Mutating an antibody Fv against a GFA family protein

The target was a GFA family protein from Burkholderiales.

Target sequence: MRFAAEIDLAAPSLRCNCSFCLKVRCWASHVPPSAFRLLSGEADLSEYRFGAGRERHYFCRHCGVRPFGRGDSPRSGPFVGISVNCLDDASAAELARVPVTFVDGWHDVWDTPPQETRHL

The site consisted mostly of strands and loops, including Asp8 to Leu14, Ser73 to Ser76, Pro99 to Val103 and Asp108 to Pro113.

Starting Fv: VH: QVQLVESGGGSVQPGRSLRLSCEASGFDFKYFSMHWVRQPPGKGLEWVSSISSDGKNTAYADSVKGRFTISRDNARNSLYLQMNSLRLEDTAFYYCAKPGDYPYGIAEGLQYWGQGTLVTVSS VL: QSVLTQPPSASGTPGQRVTISCSGSSSDSDNYLIYWYQQLPGTAPKLLIYRNNKRQSGVPDRFSGSRSGTSASLAISGLRSEDEADYYCAAVDIRIRLSEVFGTGTKVTVL

Predicted structure:
């Protein structure tokens, strides 16, 4: 499975404490849908719907990796959340420099970090 | 379109209090943090206070901490700044500001600003 | 609170390029994002540049932002008389997010 995305690695990435993200250890960078293109492997993706169907997460059924998800934010509309660790063109040094913000998806609070973040 | 309208400014003596209000429209207020920024006449911008979308987290500049209280009423789309123990250096235009609409775009800058309301503290 | 230092003034003639620096004292630049605001006389500030180098919608492409380490800059190419304004950088710590530090401000004069 391969995709292309126009992504700014200097923009803040997200780690979230909601029940799904806590368990899968989501680390995502969000782009508008127009900046994302699935190149191949669509038939190999499994979809999991979360948050009353507002978020859709895609897993490779052969290796279990979650390369991306799609959502529709009540604040700003549709987006694609790209798993930062799935960016094959990014070096380890580039990934280490990606800014990280923590969000409290458990309480639907996106403008301040949750009280505890060390496990995210 | 987003509109932010400040009110409650005026002239007061040092040690007195004022309460500023900001009425918001054109967006779903409860999903956004809200911010107060002030500007003394002829001087630069100074962040004053911010409040999270759910009202449970607040932050204050050191110069106002303990004297000012930010609050919001999401049912009324209203932001407030209670200003107690006012000092001469609190004289400024006070702006209400809202961040941009970007998805999970925390810290997207203050895209929308009100017109400002003038607070003058003088003897 | 951190301080973002800007030159108090900058000037140019129409058509010239003017550059405004913004420097902080923080050693942890990876956790801060830089914004630029324009304030025309008698008006509220206007967001020009967000997240270091992205132009806000409706901002002419002669405005550009850049960042290297703890330093940021705003460039105005093709300077026009309507660019005469005060310019502020600002920084937000993405880890805590509810506070913003404004720079000291730069008055741009078009000669």
């Amino acid at each position: 499975m391969r995709f292309a995305a126009e992504i700014d690695l200097a923009a803040p990435s997200l780690r979230c404490n909601c029940s799904f993200c806590l368990k899968v250890r989501c680390w995502a960078s969000h782009v508008p849908p127009s900046a994302f293109r699935l190149l191949s492997g669509e038939a190999d993706l499994s979809e999991y719907r979360f948050g009353a169907g507002r978020e859709r997460h895609y897993f490779c059924r052969h290796c279990g990796v979650r390369p991306f998800g799609r959502g529709d934010s009540p604040r700003s509309g549709p987006f694609v959340g790209i798993s930062v660790n799935c960016l094959d063109d990014a070096s380890a040094a580039e990934l280490a420099r990606v800014p990280v913000t923590f969000v409290d998806g458990w309480h639907d609070v996106w403008d301040t970090p949750p009280q505890e973040t060390r496990h995210l | 379109q987003v509109q932010l309208v400040e009110s409650g400014g005026g002239s007061v003596q040092p040690g007195r209090s004022l309460r500023l209000s900001c009425e918001a429209s054109g967006f779903d207020f409860k999903y956004f943090s809200m911010h107060w920024v002030r500007q003394p006449p002829g001087k630069g911008l100074e962040w004053v206070s911010s409040i999270s979308s759910d009202g449970k987290n607040t932050a204050y500049a050191d110069s106002v901490k303990g004297r000012f209280t930010i609050s919001r009423d999401n049912a009324r789309n209203s932001l407030y700044l209670q200003m107690n123990s006012l000092r001469l250096e609190d004289t400024a235009f006070y702006y209400c500001a809202k961040p941009g609409d970007y998805p999970y775009g925390i810290a997207e800058g203050l895209q929308y600003w009100g017109q400002g309301t003038l607070v003058t503290v003088s003897s | 609170q951190s301080v973002l230092t800007q030159p108090p003034s900058a000037s140019g003639t129409p058509g010239q390029r003017v550059t405004i620096s913004c420097s902080g004292s923080s050693s942890d630049s990876d956790n801060y994002l830089i914004y630029w605001y324009q304030q025309l006389p008698g008006t509220a500030p206007k967001l020009l540049i967000y997240r270091n180098n992205k132009r806000q919608s409706g901002v002419p492409d002669r405005f550009s932002g850049s960042r290297s380490g703890t330093s940021a800059s705003l460039a105005i190419s093709g300077l026009r008389s309507e660019d005469e304004a005060d310019y502020y950088c600002a920084a937000v710590d993405i880890r805590i997010r509810l506070s913003e530090v404004f720079g000291t401000g730069t008055k741009v004069t078009v000669l």

Binder residues are marked VH or VL and numbered sequentially along each chain; unmarked residues are the target's. All structures and effects described came from prediction, not measurement, and real binding may differ. Each mutant was compared with the baseline, the best design up to that point.

1. VH N57L replaced an asparagine hydrogen-bonded to Thr112, and VH Y104T a ring resting on Leu14 and His30. The mutant came out far behind in the prediction. It had no reliable pose; losing the hydrogen bond, the aromatic surface or both may have mattered.

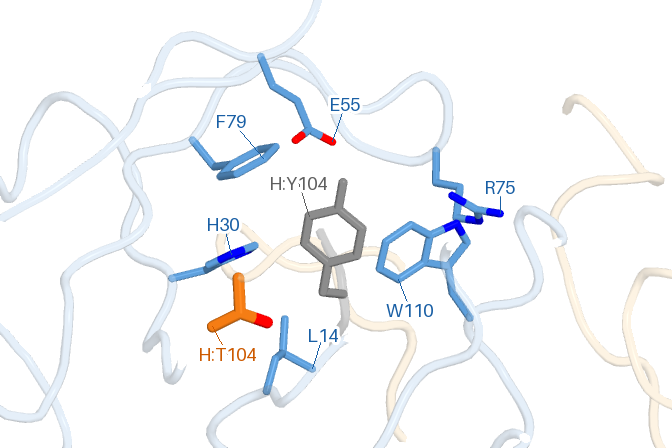
VH Y104T laid onto the baseline pose near Leu14 and His30, with the old side chain gray, the new one orange and target residues blue. These views use one predicted model apiece and draw its polar contacts as dashes; a bond that most other predictions lack is treated as absent in the text.

2. VH Y31N removed a ring lying against Pro74 and Arg75, while VL D30Y removed a salt bridge to the target's Arg97. The pair was predicted to impair binding. No dependable pose emerged, but asparagine offers less packing surface and tyrosine lacks the complementary charge.

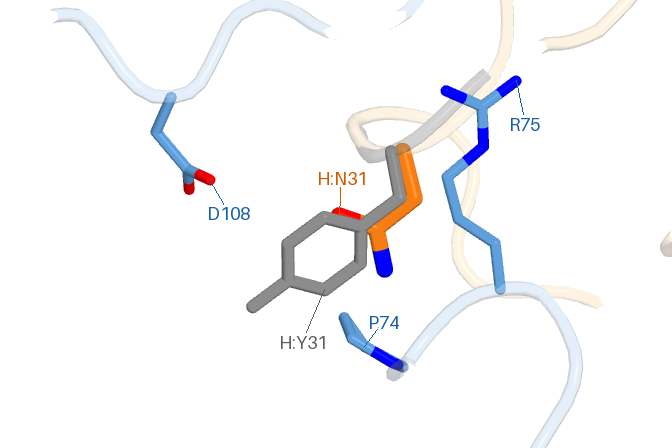
VH Y31N beside Pro74 and Arg75.

3. VL I94G and VL R97I altered CDR-L3, where the isoleucine touched Pro12 and Pro99 and the arginine hydrogen-bonded to the backbone of Phe102 and Thr112. A much weaker binder was expected. Its placement was uncertain, plausibly because neither new side chain could supply the former contacts.

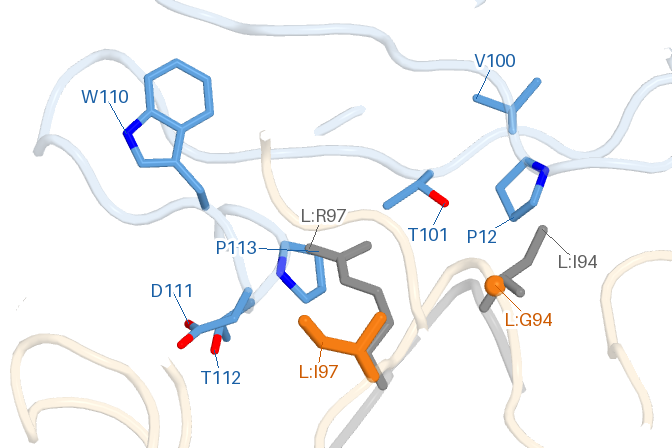
VL R97I and VL I94G near Pro12, Thr101 and Thr112.

4. VH N57K and VL R97L changed the residues bonded to Thr112 from each chain. Binding was predicted to weaken greatly. Without a credible pose, the loss could not be assigned to either mutation.

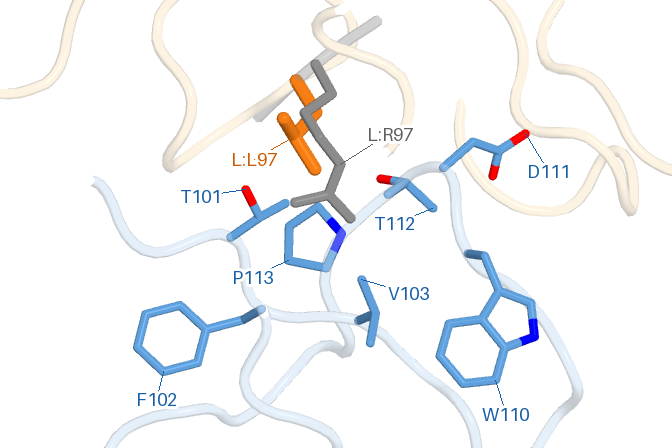
VL R97L near Phe102 and Thr112.

5. VL R97L again replaced the backbone-bonding arginine, now alongside VH P103I, whose proline lay against Ser76. The prediction came out about level, and the baseline stayed. VL Leu97 packed against Thr101 and Asp111, VH Ile103 reached Pro32, and neighbouring residues gained contacts. Extra packing may have offset the missing hydrogen bonds, so the arginine was not indispensable in every setting.

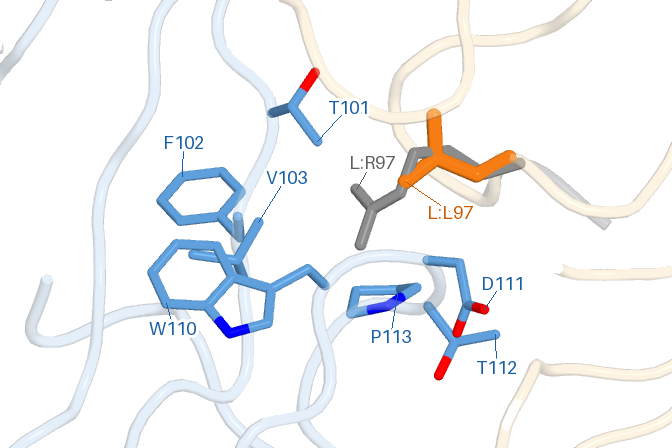
VL R97L beside Thr101 and Asp111.

6. VH F32P took a ring away from Arg75, and VH I106V shortened a side chain touching Thr101. This mutant came out behind in the prediction, with no trustworthy pose. Both mutations reduced packing surface, and proline may also have distorted CDR-H1.

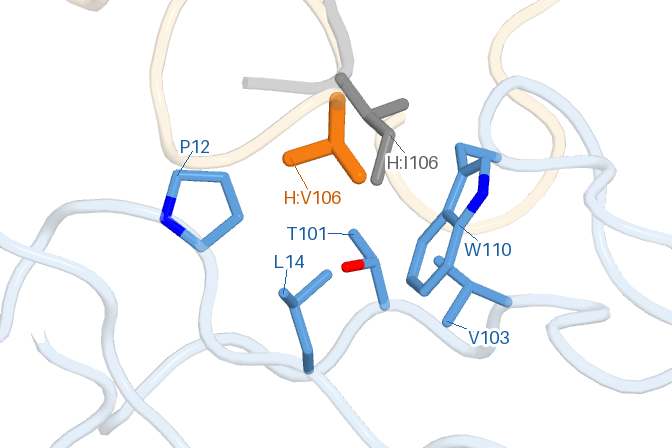
VH I106V near Thr101.

7. VH F32D replaced the same ring on Arg75, and VH S33Y enlarged a serine that sat against Asp111 with a backbone hydrogen bond. These mutations were predicted to impair binding severely. The model could not settle the complex; tyrosine may have crowded Asp111, or aspartate substituted poorly for aromatic packing.

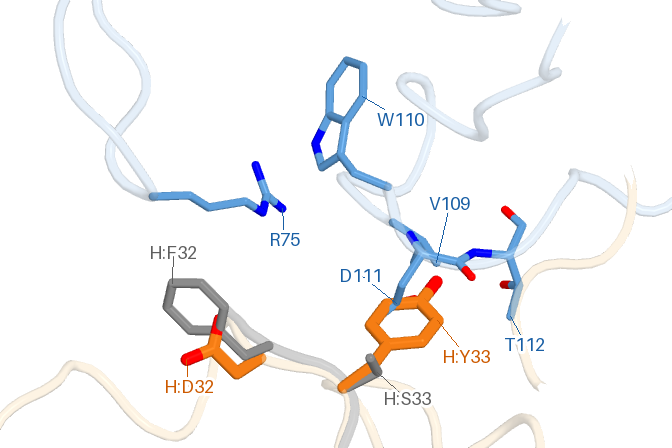
VH S33Y and VH F32D laid onto the baseline pose near Arg75 and Asp111.

8. VH S53T, VH D54E, VL D30E and VL L98Y changed, respectively, hydrogen bonds to Asp111, a glancing contact with Val109, the salt bridge to the target's Arg97 and packing on Thr112. The mutant was expected to be a far weaker binder. Its pose was unresolved, though every replacement was larger, suggesting limited room somewhere.

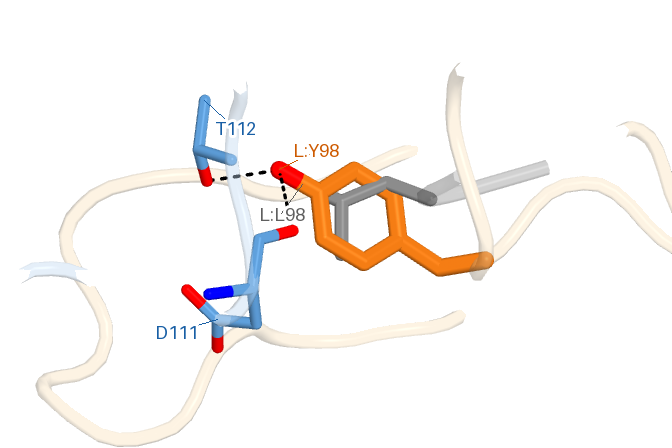
VL L98Y near Asp111 and Thr112.

9. VL K54R exchanged the lysine paired with Asp8, and VL R95L an arginine that only grazed Pro113. The pair was predicted to weaken binding. No firm pose was found, and with a positive charge still available for Asp8, the old contacts offered little explanation.

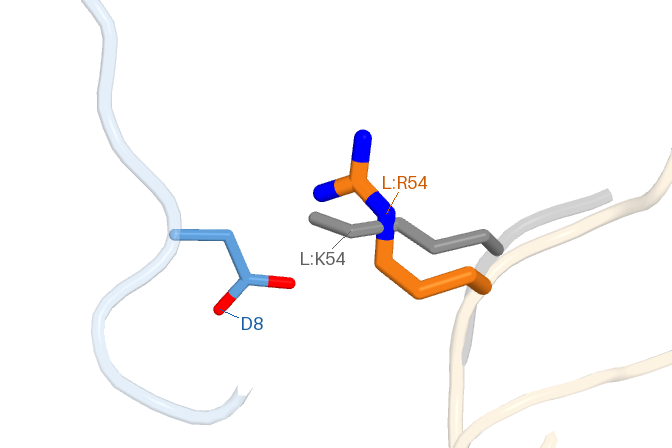
VL K54R beside Asp8.

10. VH Y31Q and VH F32H replaced the rings on Arg75, VH S53W the serine bonded to Asp111, and VH Y104I the ring on Leu14 and His30. In the prediction, the mutant fell far behind. It could not be placed reliably; reduced aromatic packing and tryptophan's bulk were both possible causes.

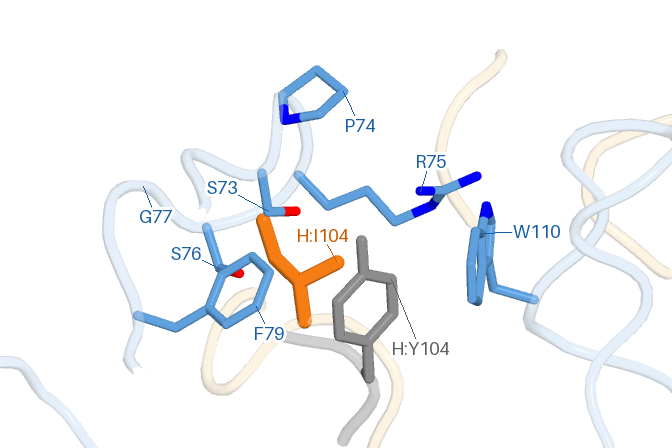
VH Y104I laid onto the baseline pose near Arg75, Phe79 and Trp110.

11. VH S53V, VH N57D and VL R97K altered hydrogen-bond partners of Asp111, Thr112 and Phe102, while VH Y104M replaced the ring on Leu14 and His30. A much weaker binder was expected, and its pose remained unclear. Valine lacks serine's hydroxyl, and the new aspartate may have been repelled by Asp111.

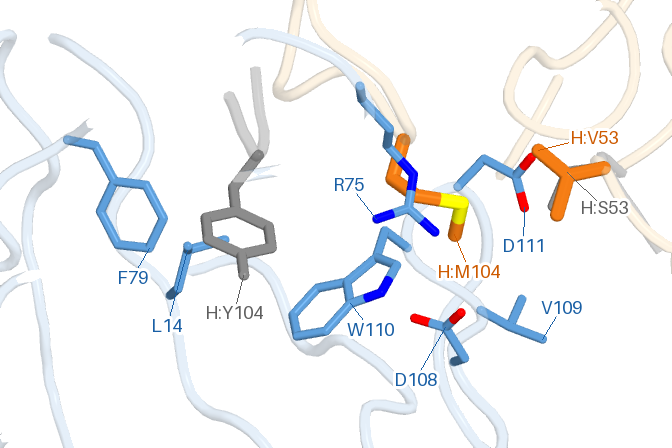
VH Y104M and VH S53V laid onto the baseline pose near Leu14 and Asp111.

12. VH Y102G and VH P103I changed adjacent CDR-H3 residues, the tyrosine skimming Ser76 and the proline packing against it. The mutant came out ahead in the prediction and became the baseline. VH Gly102 formed a backbone-to-backbone hydrogen bond with Arg75, and VH Ile103 settled against His30, Arg75 and Trp110. VH Tyr104 gained Pro12 and Thr101, and VH Asp54 packed on Val109, although VH Asn57 lost its hydrogen bond. The isoleucine had sat elsewhere in mutant 5, so glycine's flexibility may have let the loop reseat.

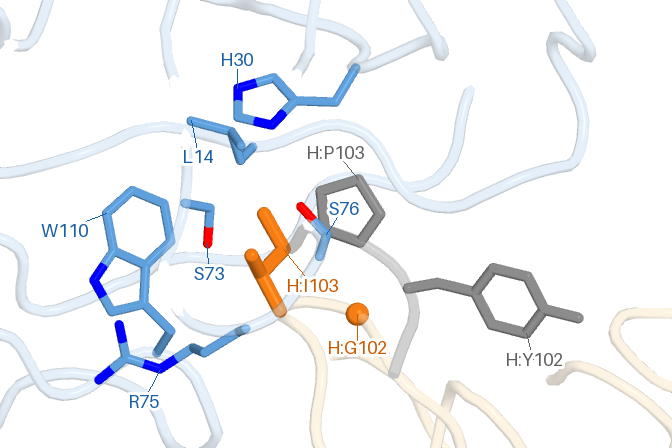
VH P103I and VH Y102G near His30, Arg75 and Trp110, with the old binder laid onto the new pose.

13. VH D101N neutralised a residue at the fringe of Arg75, and VL L33F enlarged one touching Pro12. Together they were predicted to improve binding, and both were kept. VH Asn101 remained peripheral, whereas VL Phe33 spanned Pro12 and Pro99. Aromatic rings pack well against prolines, a plausible explanation, although neither mutation was tested alone.

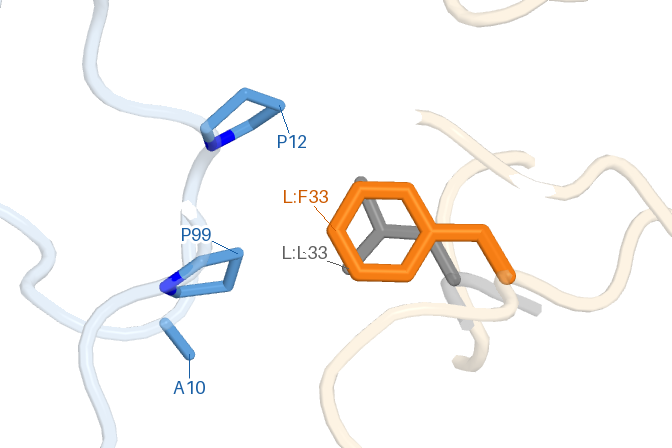
VL L33F beside Ala10, Pro12 and Pro99.

14. VH I103Y replaced the isoleucine on His30, Arg75 and Trp110, and VH I106L one now lacking any lasting target contact. VL R51L changed a residue then on Pro12, and VL I94T one on Pro99 and Thr101. The set was predicted to strengthen binding and became the baseline. VH Tyr103 hydrogen-bonded to His30 and Ser76 and packed against Ser73, Phe79 and Trp110. VL Leu51 and VL Thr94 touched Pro12, while VH Leu106 stayed clear. VL Asn31 and VL Arg97 gained hydrogen bonds to the backbone of Val100 and Asp111, respectively. Tyrosine's ring and hydroxyl probably suited this partly aromatic, partly polar pocket, though its contribution was not isolated.

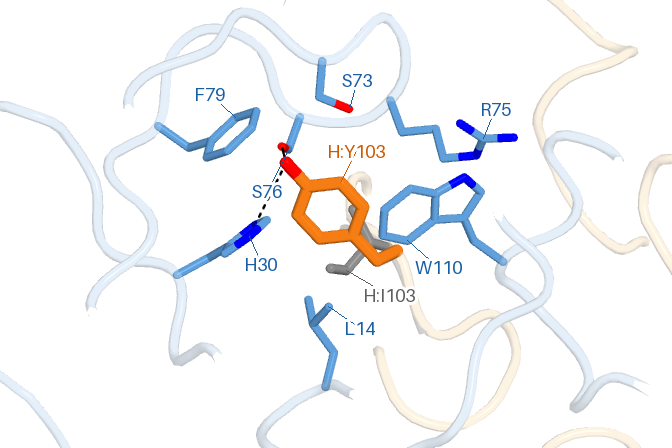
VH I103Y among His30, Ser76, Phe79 and Trp110.

15. VH S33R replaced the serine on Asp111, and VH Y103H the pocket tyrosine. VL R95Y changed a residue brushing Val100 and Pro113, and VL R97E the arginine bonded to Phe102, Asp111 and Thr112. The combination was predicted to impair binding greatly. VH Arg33 added hydrogen bonds and VL Tyr95 reached Phe102, but VH His103 lost Ser73, Trp110 and the hydrogen bond to His30. VL Glu97 disengaged, probably because a carboxylate cannot donate hydrogen bonds to backbone carbonyls and repels Asp111.

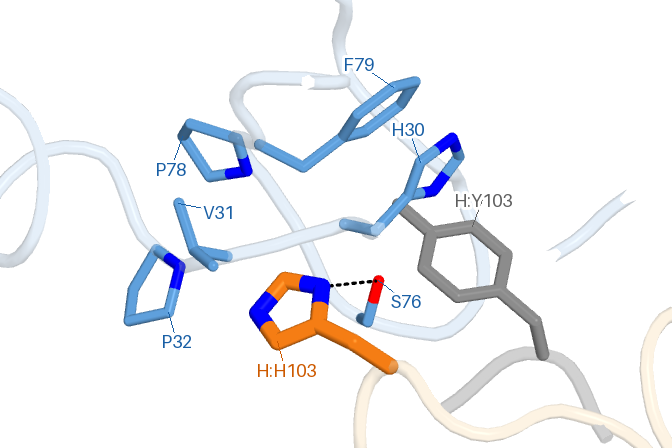
VH Y103H near His30, Ser76 and Phe79, with the old binder laid onto the new pose.

16. VH N57Y changed a contact with Thr112, and VH N101D restored aspartate near Arg75. VL N31Y and VL R97G replaced residues bonded to the target backbone at Val100 and at Phe102, Asp111 and Thr112, respectively. The mutant came out far behind in the prediction, without a convincing pose. Unlike leucine in mutant 5, glycine offered no packing to replace arginine's bonds, which may have contributed.

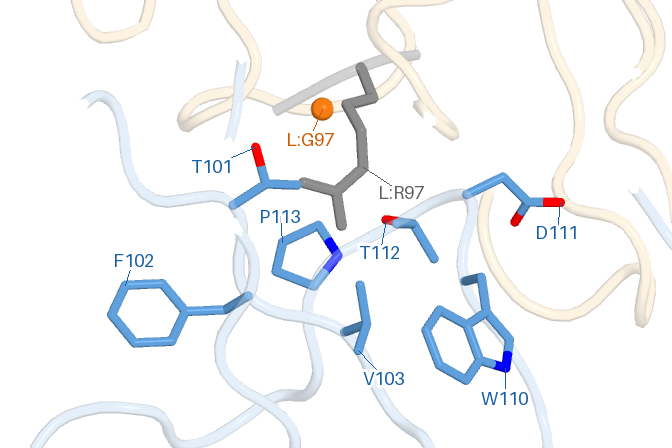
VL R97G laid onto the baseline pose near Phe102, Asp111 and Thr112.

The best design was mutant 14, carrying VH D101N, Y102G, I106L and a net P103Y, plus VL L33F, R51L and I94T. It came out far ahead of the start in the prediction, with moderate confidence in its modelled interface.

Final Fv: VH: QVQLVESGGGSVQPGRSLRLSCEASGFDFKYFSMHWVRQPPGKGLEWVSSISSDGKNTAYADSVKGRFTISRDNARNSLYLQMNSLRLEDTAFYYCAKPGNGYYGLAEGLQYWGQGTLVTVSS VL: QSVLTQPPSASGTPGQRVTISCSGSSSDSDNYFIYWYQQLPGTAPKLLIYLNNKRQSGVPDRFSGSRSGTSASLAISGLRSEDEADYYCAAVDTRIRLSEVFGTGTKVTVL

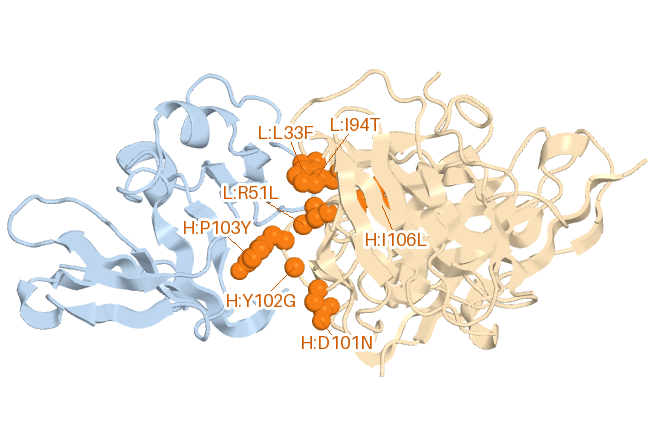
The final complex, with the target pale blue, the binder pale orange and side chains differing from the start as orange spheres.

The predictions favored tyrosine at VH 103 for the pocket of His30, Ser76, Phe79 and Trp110, preceded by a flexible glycine. They favored aromatic residues at VH 31 and 32 against Arg75, and at VH 104 and VL 33 around Pro12. Small serines at VH 33 and 53 suited Asp111, while VL Asn31 and VL Arg97 supplied hydrogen bonds to the target backbone. VL Asp30 and VL Lys54 complemented the target's Arg97 and Asp8. They disfavored stripping those rings, enlarging the serines, or placing glutamate or glycine at VL 97. Because mutations always came in groups, these preferences remained inferences.